User: Which surface of the target does this minibinder cover? The target is the bacterial protein NADH-quinone oxidoreductase subunit E, or one domain of it.
Target sequence: MPETRLKKILSVFEGKRGGLVSILQRVQEEFGYLPEDALAEIADFLRLPASEVFSVATFYAHFYLTRRGDHLVRVCQGTACYVRGARDILETAQHRLGIKTGQTTKDYKYSLERVACVGSCAMAPVAMIDDDVHAKMTPLKMNELLAKNKEKGSEGGLP
Starting binder: GSLFELYRKYSYENGEDAIYFDPEFMELRREFHESMDELRKNGFGYDGDMSDEQWEKFKSILKLFAKRREAFLRKRQ

Predicted structure:
């Protein structure tokens, strides 16, 4: 099944020269990250060494090389957010989730990461859960957000 | 898989996002993108439209920066 989806992505680029970054983007959109075996197949398709394909993927900050959680928690570490206490917010999320920044919980419900500035000083400090932006964050607000989502995430289904 | 394994070890110990806040990697990434500027056209090979000359230059840049990427990771072992 994953091989079939990857082959469909690659077929768009048959007979063409280049396309590496676009292929990586489509693979991440399809799989949520860049699996090692997918990178190997991309390398074979483009006739590039696998180490070089891997290296390119790491120069673009939005590519993930490990499986991500169902929900992505991002804490802004830009200058405005940092001055207003983003470090405490990040530490709160790490404690609550039991992981360090850049890691994913064992149950694959959450991934946590830092991001560069995402908004104006008026919103600082900012955190995001998936596409939801949360302005004027505090450690208490982070605890409340993660407590609610933990319970909902374990239930999963639609009524 | 030496380079992928080095990256995974680094990421497990430091978090997958750590390299994007490492000053040495930030400089390496900047240099990589500067090297790509001469190749950049609309599409930048996204649609598979590189000429033979662009493709050969692209491959030489990839080789150089893959070696520098590996060196970066080995220093942090």
């Amino acid at each position: 099944m994953p091989e079939t989806r990857l082959k469909k992505i690659l077929s768009v680029f048959e007979g063409k020269r280049g396309g590496l970054v676009s292929i990586l983007q489509r693979v991440q959109e399809e799989f949520g990250y860049l699996p090692e075996d997918a990178l190997a197949e991309i390398a074979d398709f483009l006739r590039l060494p696998a180490s070089e394909v891997f290296s390119v993927a790491t120069f673009y900050a939005h590519f993930y090389l490990t499986r991500r959680g169902d929900h992505l928690v991002r804490v802004c570490q830009g200058t405005a957010c940092y001055v207003r206490g983003a470090r405490d917010i990040l530490e709160t999320a790490q404690h609550r989730l039991g992981i360090k920044t850049g890691q994913t919980t064992k149950d694959y419900k959450y991934s946590l990461e830092r991001v560069a500035c995402v908004g104006s000083c008026a919103m600082a400090p900012v955190a995001m859960i998936d596409d939801d932006v949360h302005a004027k964050m505090t450690p208490l607000k982070m605890n409340e957000l993660l407590a609610k989502n933990k319970e909902k995430g374990s239930e999963g289904g639609l009524p | 898989g030496s380079l992928f394994e080095l990256y995974r070890k680094y990421s497990y110990e430091n978090g997958e996002d750590a390299i994007y806040f490492d000053p040495e990697f930030m400089e390496l990434r900047r240099e990589f993108h500067e090297s790509m500027d001469e190749l950049r056209k609309n599409g930048f090979g996204y649609d598979g439209d590189m000429s033979d000359e662009q493709w050969e230059k692209f491959k030489s840049i990839l080789k150089l920066f893959a070696k520098r990427r590996e060196a970066f990771l080995r220093k942090r072992q």

Model: It covers a greasy patch with charged edges. At the centre, the target's F54, V56, T58 and F59 meet the binder's helices 1, 3 and 4. To one side, the target's R17, G18 and L48 face the binder's loop around G48 and the start of helix 4. To the other, the target's R68, T101, G102 and R114 face the binder's E16 and D17. Every structure and every binding effect discussed here is computed, taken from how a structure prediction model scores the interface; none is measured. The starting binder is the first working design.

User: Take F4H/F32D. In helix 1, F4 rests on the target's E36 and F54; in helix 3, F32 covers the target's F59 and Y60. Does F4H/F32D improve binding to the target?

Model: No, it's predicted to be roughly neutral, so the working design stays. H4 keeps both of its neighbours, while D32 still touches F59 but leaves Y60. The binder's F25 and L28 also lose F59, though H33 and M36 now reach it. Those exchanges may offset one another, and the two changes can't be judged separately.

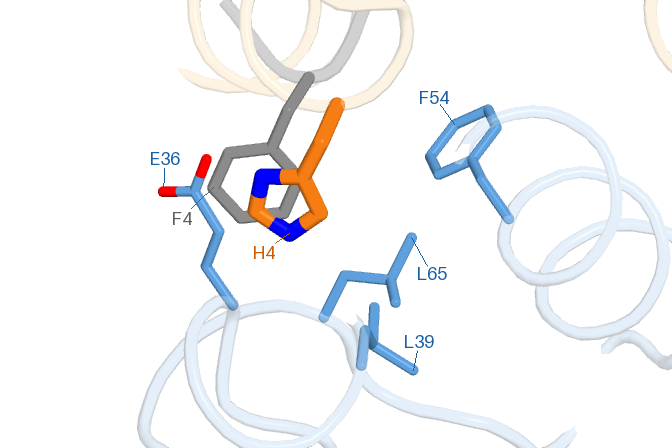
Close-up of F4H, with the old side chain in gray, the new one in orange and the target's E36, L39, F54 and L65 in blue. Here and below, any dashes link polar atoms that lie close in one sampled model; the text counts only contacts that most of the models share.

User: G45 sits in the loop before helix 4 and has no steady contact with the target. If it isn't too much trouble, could you let me know whether G45D is likely to hurt the interaction?

Model: No, the interaction probably stays the same, and G45 is kept. D45 finds no steady contact either, which may be why so little changes. Nearby, the binder's Y46 gains a hydrogen bond to the target's Y60, while D49 loses its backbone pairing with R17.

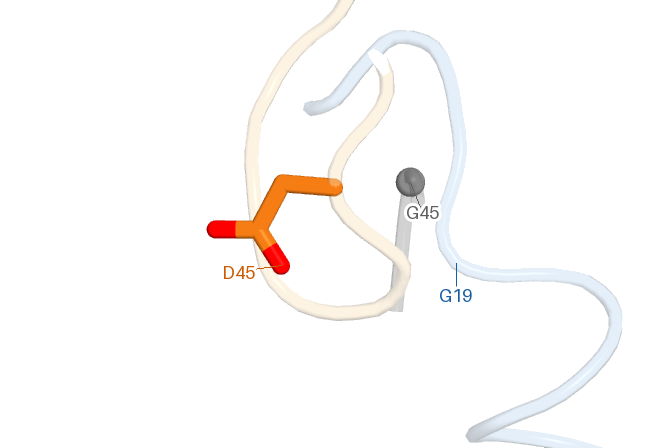
Close-up of G45D beside the target's G19.

User: Next is G15Q/K59Y. G15, in the loop before helix 2, only grazes the target's T101, G102 and Q103. K59, in helix 4, lies against the target's L48. Does G15Q/K59Y confer improved recognition of the target?

Model: No, recognition is predicted to worsen by a large margin, so both changes are dropped. The model doesn't settle on a reliable docked arrangement, so there are no new contacts to read. Both new side chains are bulkier or stiffer than the space may allow, but which one does the damage is unknown.

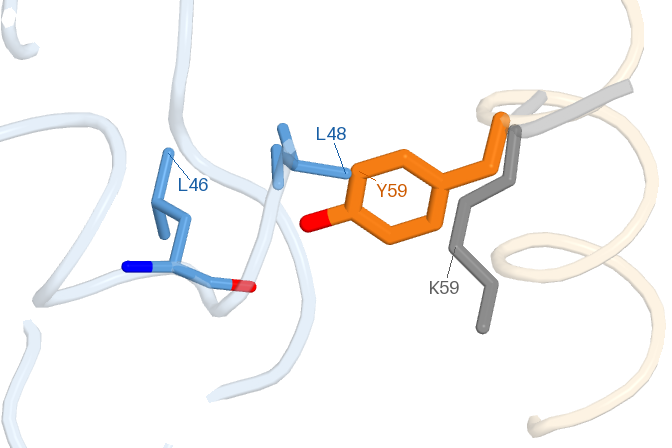
K59Y laid onto the earlier design's pose, near the target's L46 and L48.

User: Now D17Q/F65M. D17, in helix 2, forms a salt bridge with the target's R114, hydrogen-bonds to that residue's backbone and to T101, and touches G102 and E113. F65, in helix 4, lies on the target's F59. Please excuse the basic question, but what does D17Q/F65M do to affinity for the target?

Model: It is predicted to reduce it, and by a lot; the working design is unchanged. Again the docked pose is too uncertain to give contacts. Glutamine carries no charge, so it can't keep the salt bridge with R114, which is a likely part of the loss. The share due to F65M can't be separated.

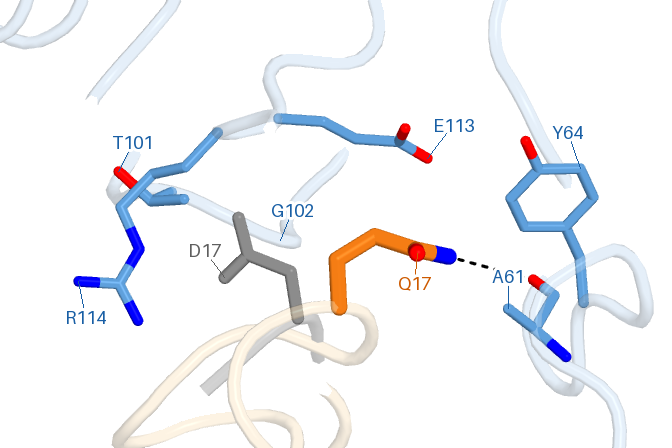
Close-up of D17Q, with the target's A61, Y64, T101, G102, E113 and R114.

User: What about F32H/D47K? F32 covers the target's F59 and Y60, and D47, in the loop before helix 4, just reaches the target's F13 and K16. Does F32H/D47K favour binding or disfavour it?

Model: The prediction is that it strongly disfavours it, so neither change is kept. With no trustworthy pose, the new contacts stay unknown. One plausible factor is that D47K puts a positive charge near the target's K16, where there was a negative one. F32H could contribute too.

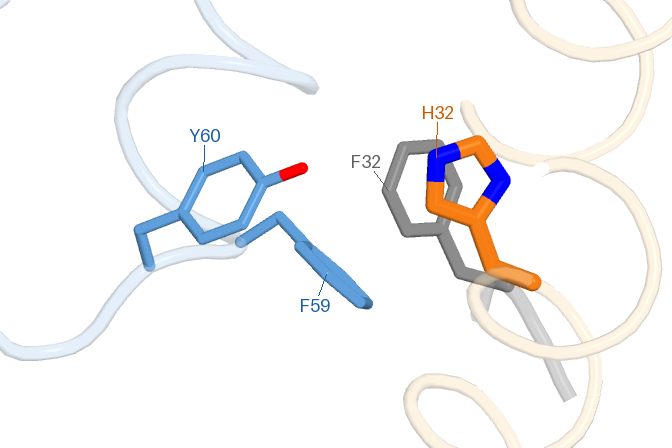
Close-up of F32H, with the target's F59 and Y60.

User: Consider G48Y/S51Y. Both sit in the loop leading into helix 4: G48 pairs backbone to backbone with the target's R17, and S51 only brushes R17. Does the pair raise, lower, or preserve binding to the target?

Model: It is expected to lower it greatly, and the working design stands. Y48 merely skims R17, its backbone pairing gone, and Y51 has no steady contact. Farther off, the binder's Y12 and E16 lose backbone hydrogen bonds to Q103 and G102. Two large rings probably crowd a loop that needs to lie close to the target.

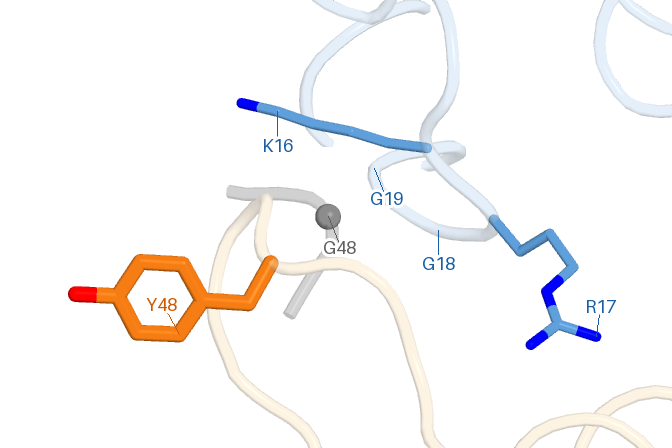
Close-up of G48Y, with the target's K16, R17, G18 and G19.

User: A66 is in helix 4, with its small side chain against the target's E52. Does A66Q improve binding to the target?

Model: No, it's predicted to make binding far worse, and A66 stays. The model no longer places the binder with any confidence, so it shows no replacement contacts. Since this change is made alone, the loss belongs to it. The likely reason is size: glutamine is much longer than alanine, at a spot where the helix lies close to the target.

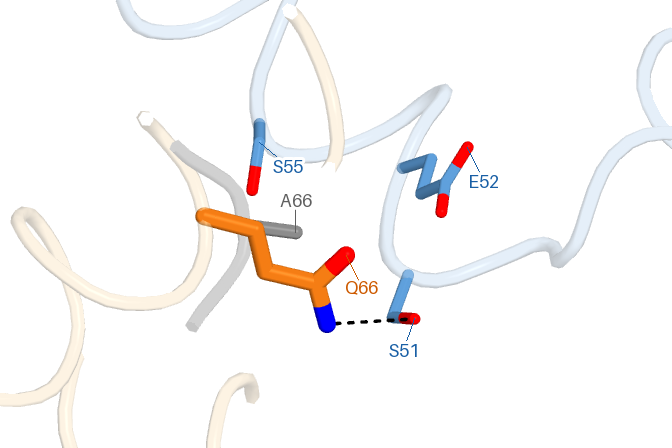
Close-up of A66Q, with the target's S51, E52 and S55.

User: F21, in helix 2, sits on the target's R114 and V115. If it isn't too much trouble, could you let me know whether F21L is likely to hurt the interaction with the target?

Model: No, the interaction probably stays about the same, so F21 remains. L21 still covers R114 but gives up V115. The binder's Y46 gains a backbone pairing with the target's G19, while Y12 and E16 lose theirs with Q103 and G102. Leucine is smaller but still greasy, which may be enough here.

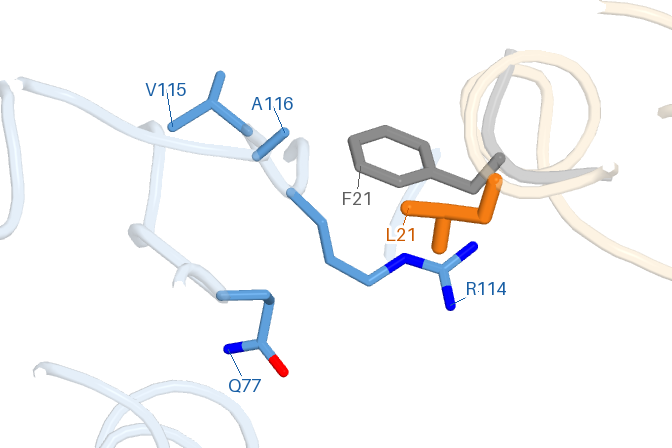
Close-up of F21L, with the target's Q77, R114, V115 and A116.

User: Here is W55F/A66M, both in helix 4. W55 covers the target's R17, G18 and L48, and A66 touches E52. Does W55F/A66M confer improved recognition of the target?

Model: No, recognition is predicted to worsen severely, and both original residues are kept. No dependable pose emerges, so the contacts can't be compared. Methionine, like glutamine, is far larger than alanine, so crowding at position 66 is a fair suspicion, though this variant alone can't prove it.

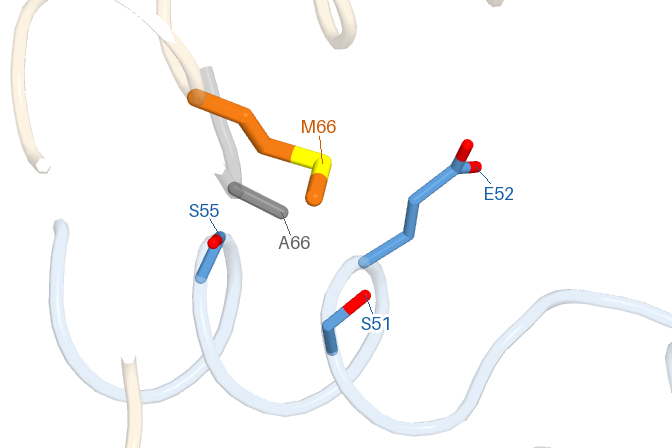
Close-up of A66M, with the target's S51, E52 and S55.

User: F58, in helix 4, packs against the target's L20. Please excuse the basic question, but what does F58Y do to affinity for the target?

Model: It is predicted to raise it, plainly, so F58Y is carried into the working design. Oddly, Y58 only grazes L20 and V21. The binder's D47 gains a hydrogen bond to the target's S22, while E16 loses its packing on G102 and L62 loses L48. These contacts don't clearly explain the gain; perhaps the added hydroxyl suits a spot with little close packing.

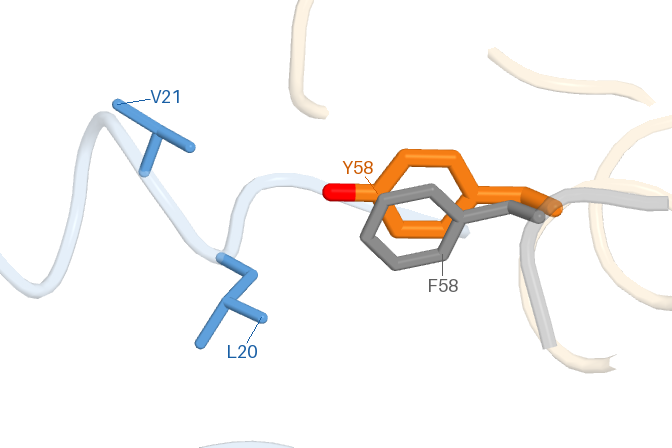
Close-up of F58Y, with the target's L20 and V21.

User: In this updated design, Y20 in helix 2 packs on the target's A61. Does Y20I favour binding or disfavour it?

Model: Neither, it seems, by the model's estimate, and Y20 is retained. I20 has no steady contact with the target. The binder's R29 also loses its hydrogen bond to the backbone of F59, and D17 loses its packing on G102. The contacts look poorer, yet the prediction hardly moves, and nothing in them says why.

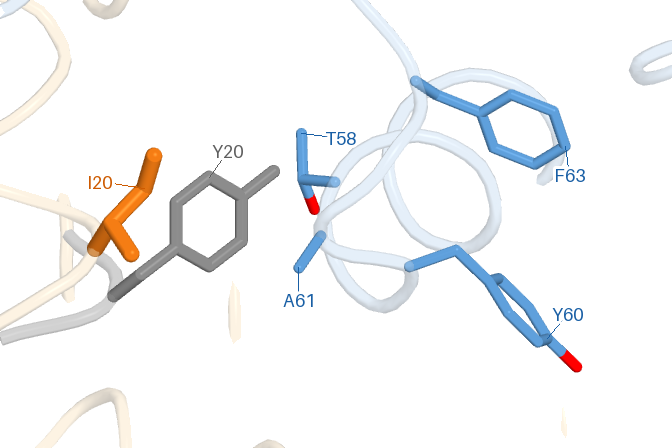
Close-up of Y20I, with the target's T58, Y60, A61 and F63.

User: Consider G48W/M50W. In the loop before helix 4, G48 and M50 both pair through their backbones with the target's R17, and M50 also packs on it. Does the pair raise, lower, or preserve binding to the target?

Model: It is predicted to lower it, so the loop stays as it was. W48 lies on the target's F13, K16 and S22, and W50 on G18, but the backbone pairings with R17 are gone. Added ring contact apparently doesn't repay that loss, though the pair can't show which tryptophan matters more.

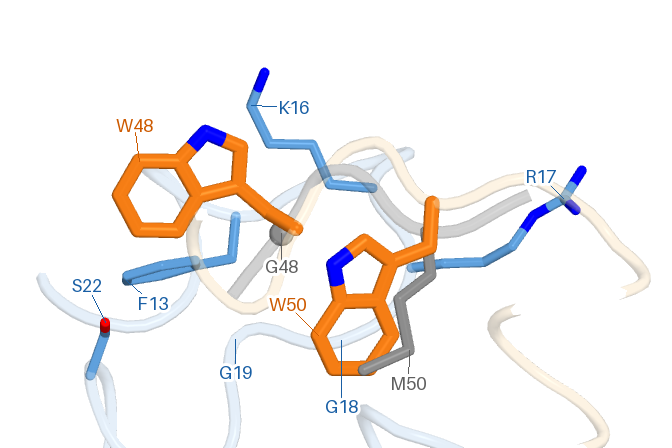
Close-up of G48W/M50W, with the target's F13, K16, R17, G18, G19 and S22.

User: L28 and F32 are both in helix 3. L28 sits on the target's F59, and F32 covers F59 and Y60. Does L28W/F32R improve binding to the target?

Model: No, it's predicted to make binding much worse, and neither change is kept. W28 hardly meets F59, and R32 touches F59 but not Y60. The binder's R29 and H33 both lose their hydrogen bonds to the backbone of F59. The larger tryptophan may disturb how helix 3 sits, but the two changes remain entangled.

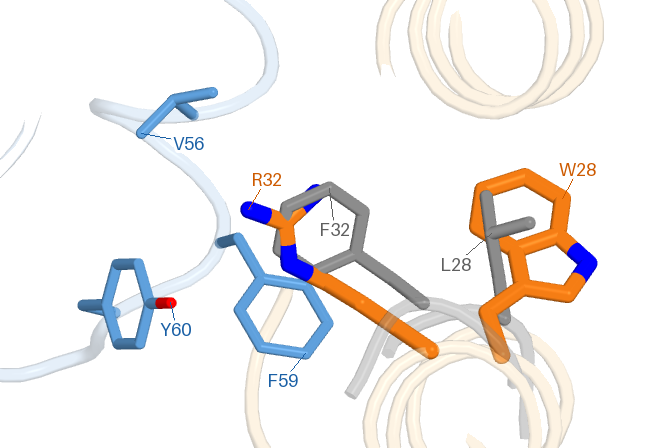
Close-up of L28W/F32R, with the target's V56, F59 and Y60.

User: Back to D17, with its salt bridge to the target's R114 and its hydrogen bonds to T101 and the backbone of R114. If it isn't too much trouble, could you let me know whether D17Y is likely to hurt the interaction with the target?

Model: Yes, it likely hurts it, and D17 stays. Y17 packs on the target's Y64, R68 and E113 and hydrogen-bonds to R68, but every contact with R114 and T101 is lost. Tyrosine is neutral, so it can't replace the salt bridge. This time position 17 changes alone, so the predicted loss is its own.

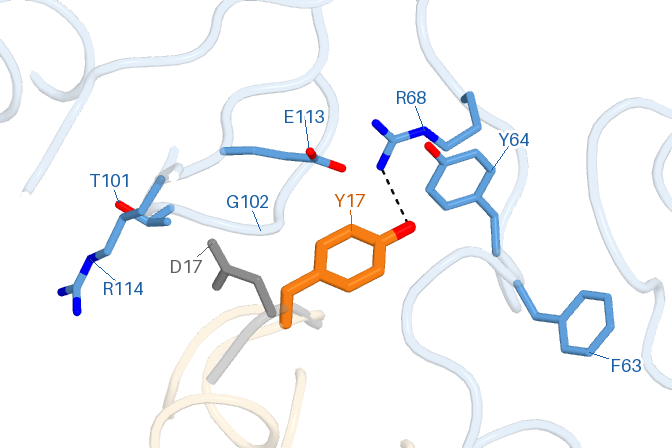
Close-up of D17Y, with the target's F63, Y64, R68, T101, G102, E113 and R114.

User: Now K63R/R69F, both in helix 4. K63 barely reaches the target's E52, while R69 packs on S55 and T58 and hydrogen-bonds to T58. Does K63R/R69F confer improved recognition of the target?

Model: Yes, recognition is predicted to improve plainly, and both changes join the working design. R63 stays at the fringe of E52, much as before. F69 gives up the hydrogen bond but spreads over the target's F54, S55, T58 and F59. Placing a greasy ring beside two phenylalanines is the likelier source of the gain, though K63R isn't tested apart.

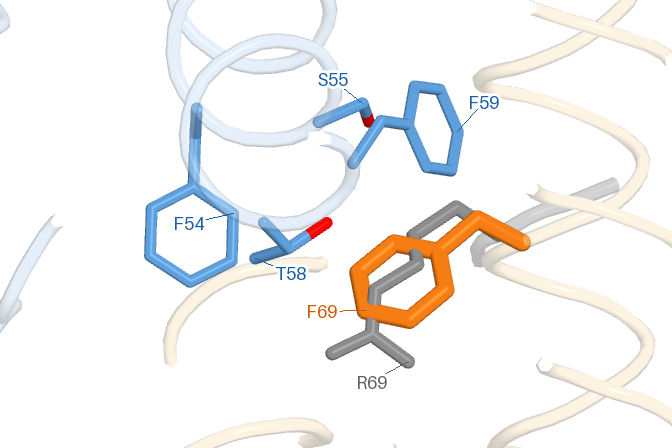
Close-up of R69F, with the target's F54, S55, T58 and F59.

User: Y7, in helix 1, packs on the target's F54 and L65. Please excuse the basic question, but what does Y7H do to affinity for the target?

Model: The prediction is that it leaves it alone, so Y7 remains. H7 keeps F54 but lets go of L65, while the binder's F4 picks up A50. Histidine is still a flat ring, which may be why F54 stays covered.

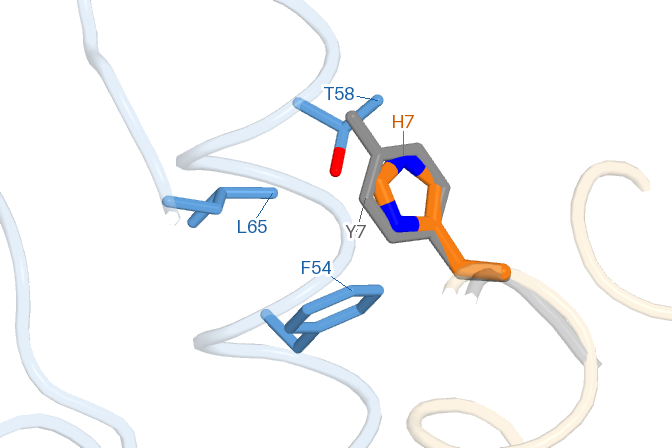
Close-up of Y7H, with the target's F54, T58 and L65.

User: W55 now packs on the target's R17 and L48. Does W55F, made alone, favour binding or disfavour it?

Model: Neither, it seems, from the prediction, and W55 is kept. F55 holds the same two neighbours, so a smaller aromatic ring probably does the same job. It also strengthens the suspicion that A66M causes the loss in W55F/A66M, although that variant starts from an earlier working design.

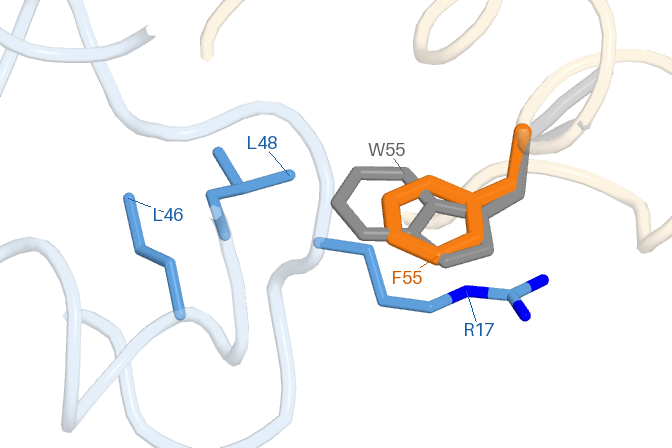
Close-up of W55F, with the target's R17, L46 and L48.

User: Consider D47E. D47 hydrogen-bonds to the target's S22. Does the change raise, lower, or preserve binding to the target?

Model: It is predicted to preserve it, so D47 stays. E47 loses the steady bond and only skims F13, K16, G19, S22 and R26. In the same loop, the binder's M50 regains its backbone pairing with R17, while S51 loses its own bond there. The negative charge is retained, which may help explain the small effect.

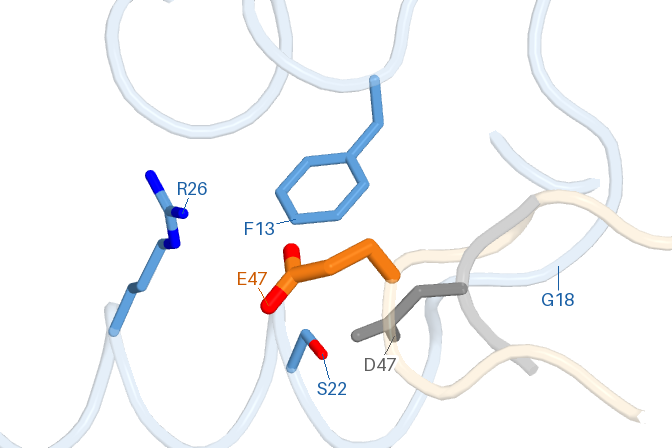
Close-up of D47E, with the target's F13, G18, S22 and R26.

User: Which design is best overall, and how does it differ from the start?

Model: It is the working design carrying F58Y/K63R/R69F, predicted to bind far better than the starting binder. Whether it really binds is unknown.
Best design: GSLFELYRKYSYENGEDAIYFDPEFMELRREFHESMDELRKNGFGYDGDMSDEQWEKYKSILRLFAKRFEAFLRKRQ

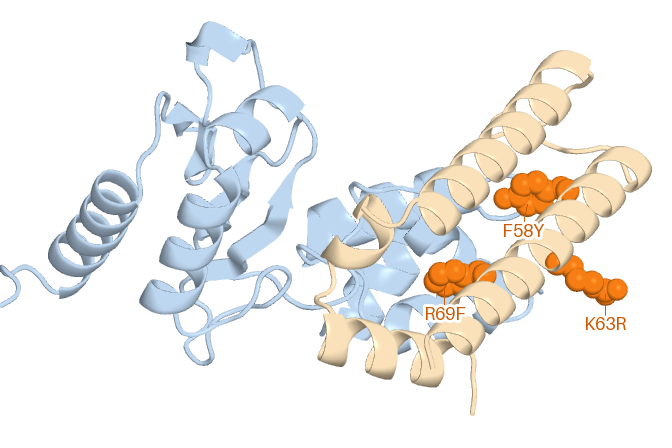
The whole complex, target in pale blue and binder in pale orange, with the changed side chains as orange spheres.

User: So what does this target want from a binder?

Model: The predictions favor greasy and aromatic side chains over the target's F54 and F59. Phenylalanine at 69 fits that, with the caveat that it arrives alongside K63R. F32 covers F59 too, but the evidence there is mixed: aspartate passes alongside F4H, while histidine and arginine appear only in pairs that fail badly.

At the target's R114, they favor aspartate at 17. Tyrosine there is worse on its own, and glutamine fails in a pair.

Against E52, they favor a small residue at 66. Glutamine alone is very damaging, and methionine is suspect. At 58, tyrosine is favored over phenylalanine, for reasons the contacts leave unclear.

Near R17, it seems best to keep G48 and let the loop's backbone do the bonding, since both variants with a large ring at 48 lose, each with a second change. A negative charge at 47 looks safe; a positive one appears only in a failing pair.

Positions 7, 20, 21, 45 and 55 each tolerate the one change tried alone, so they look like places for cautious variation, not likely sources of large gains.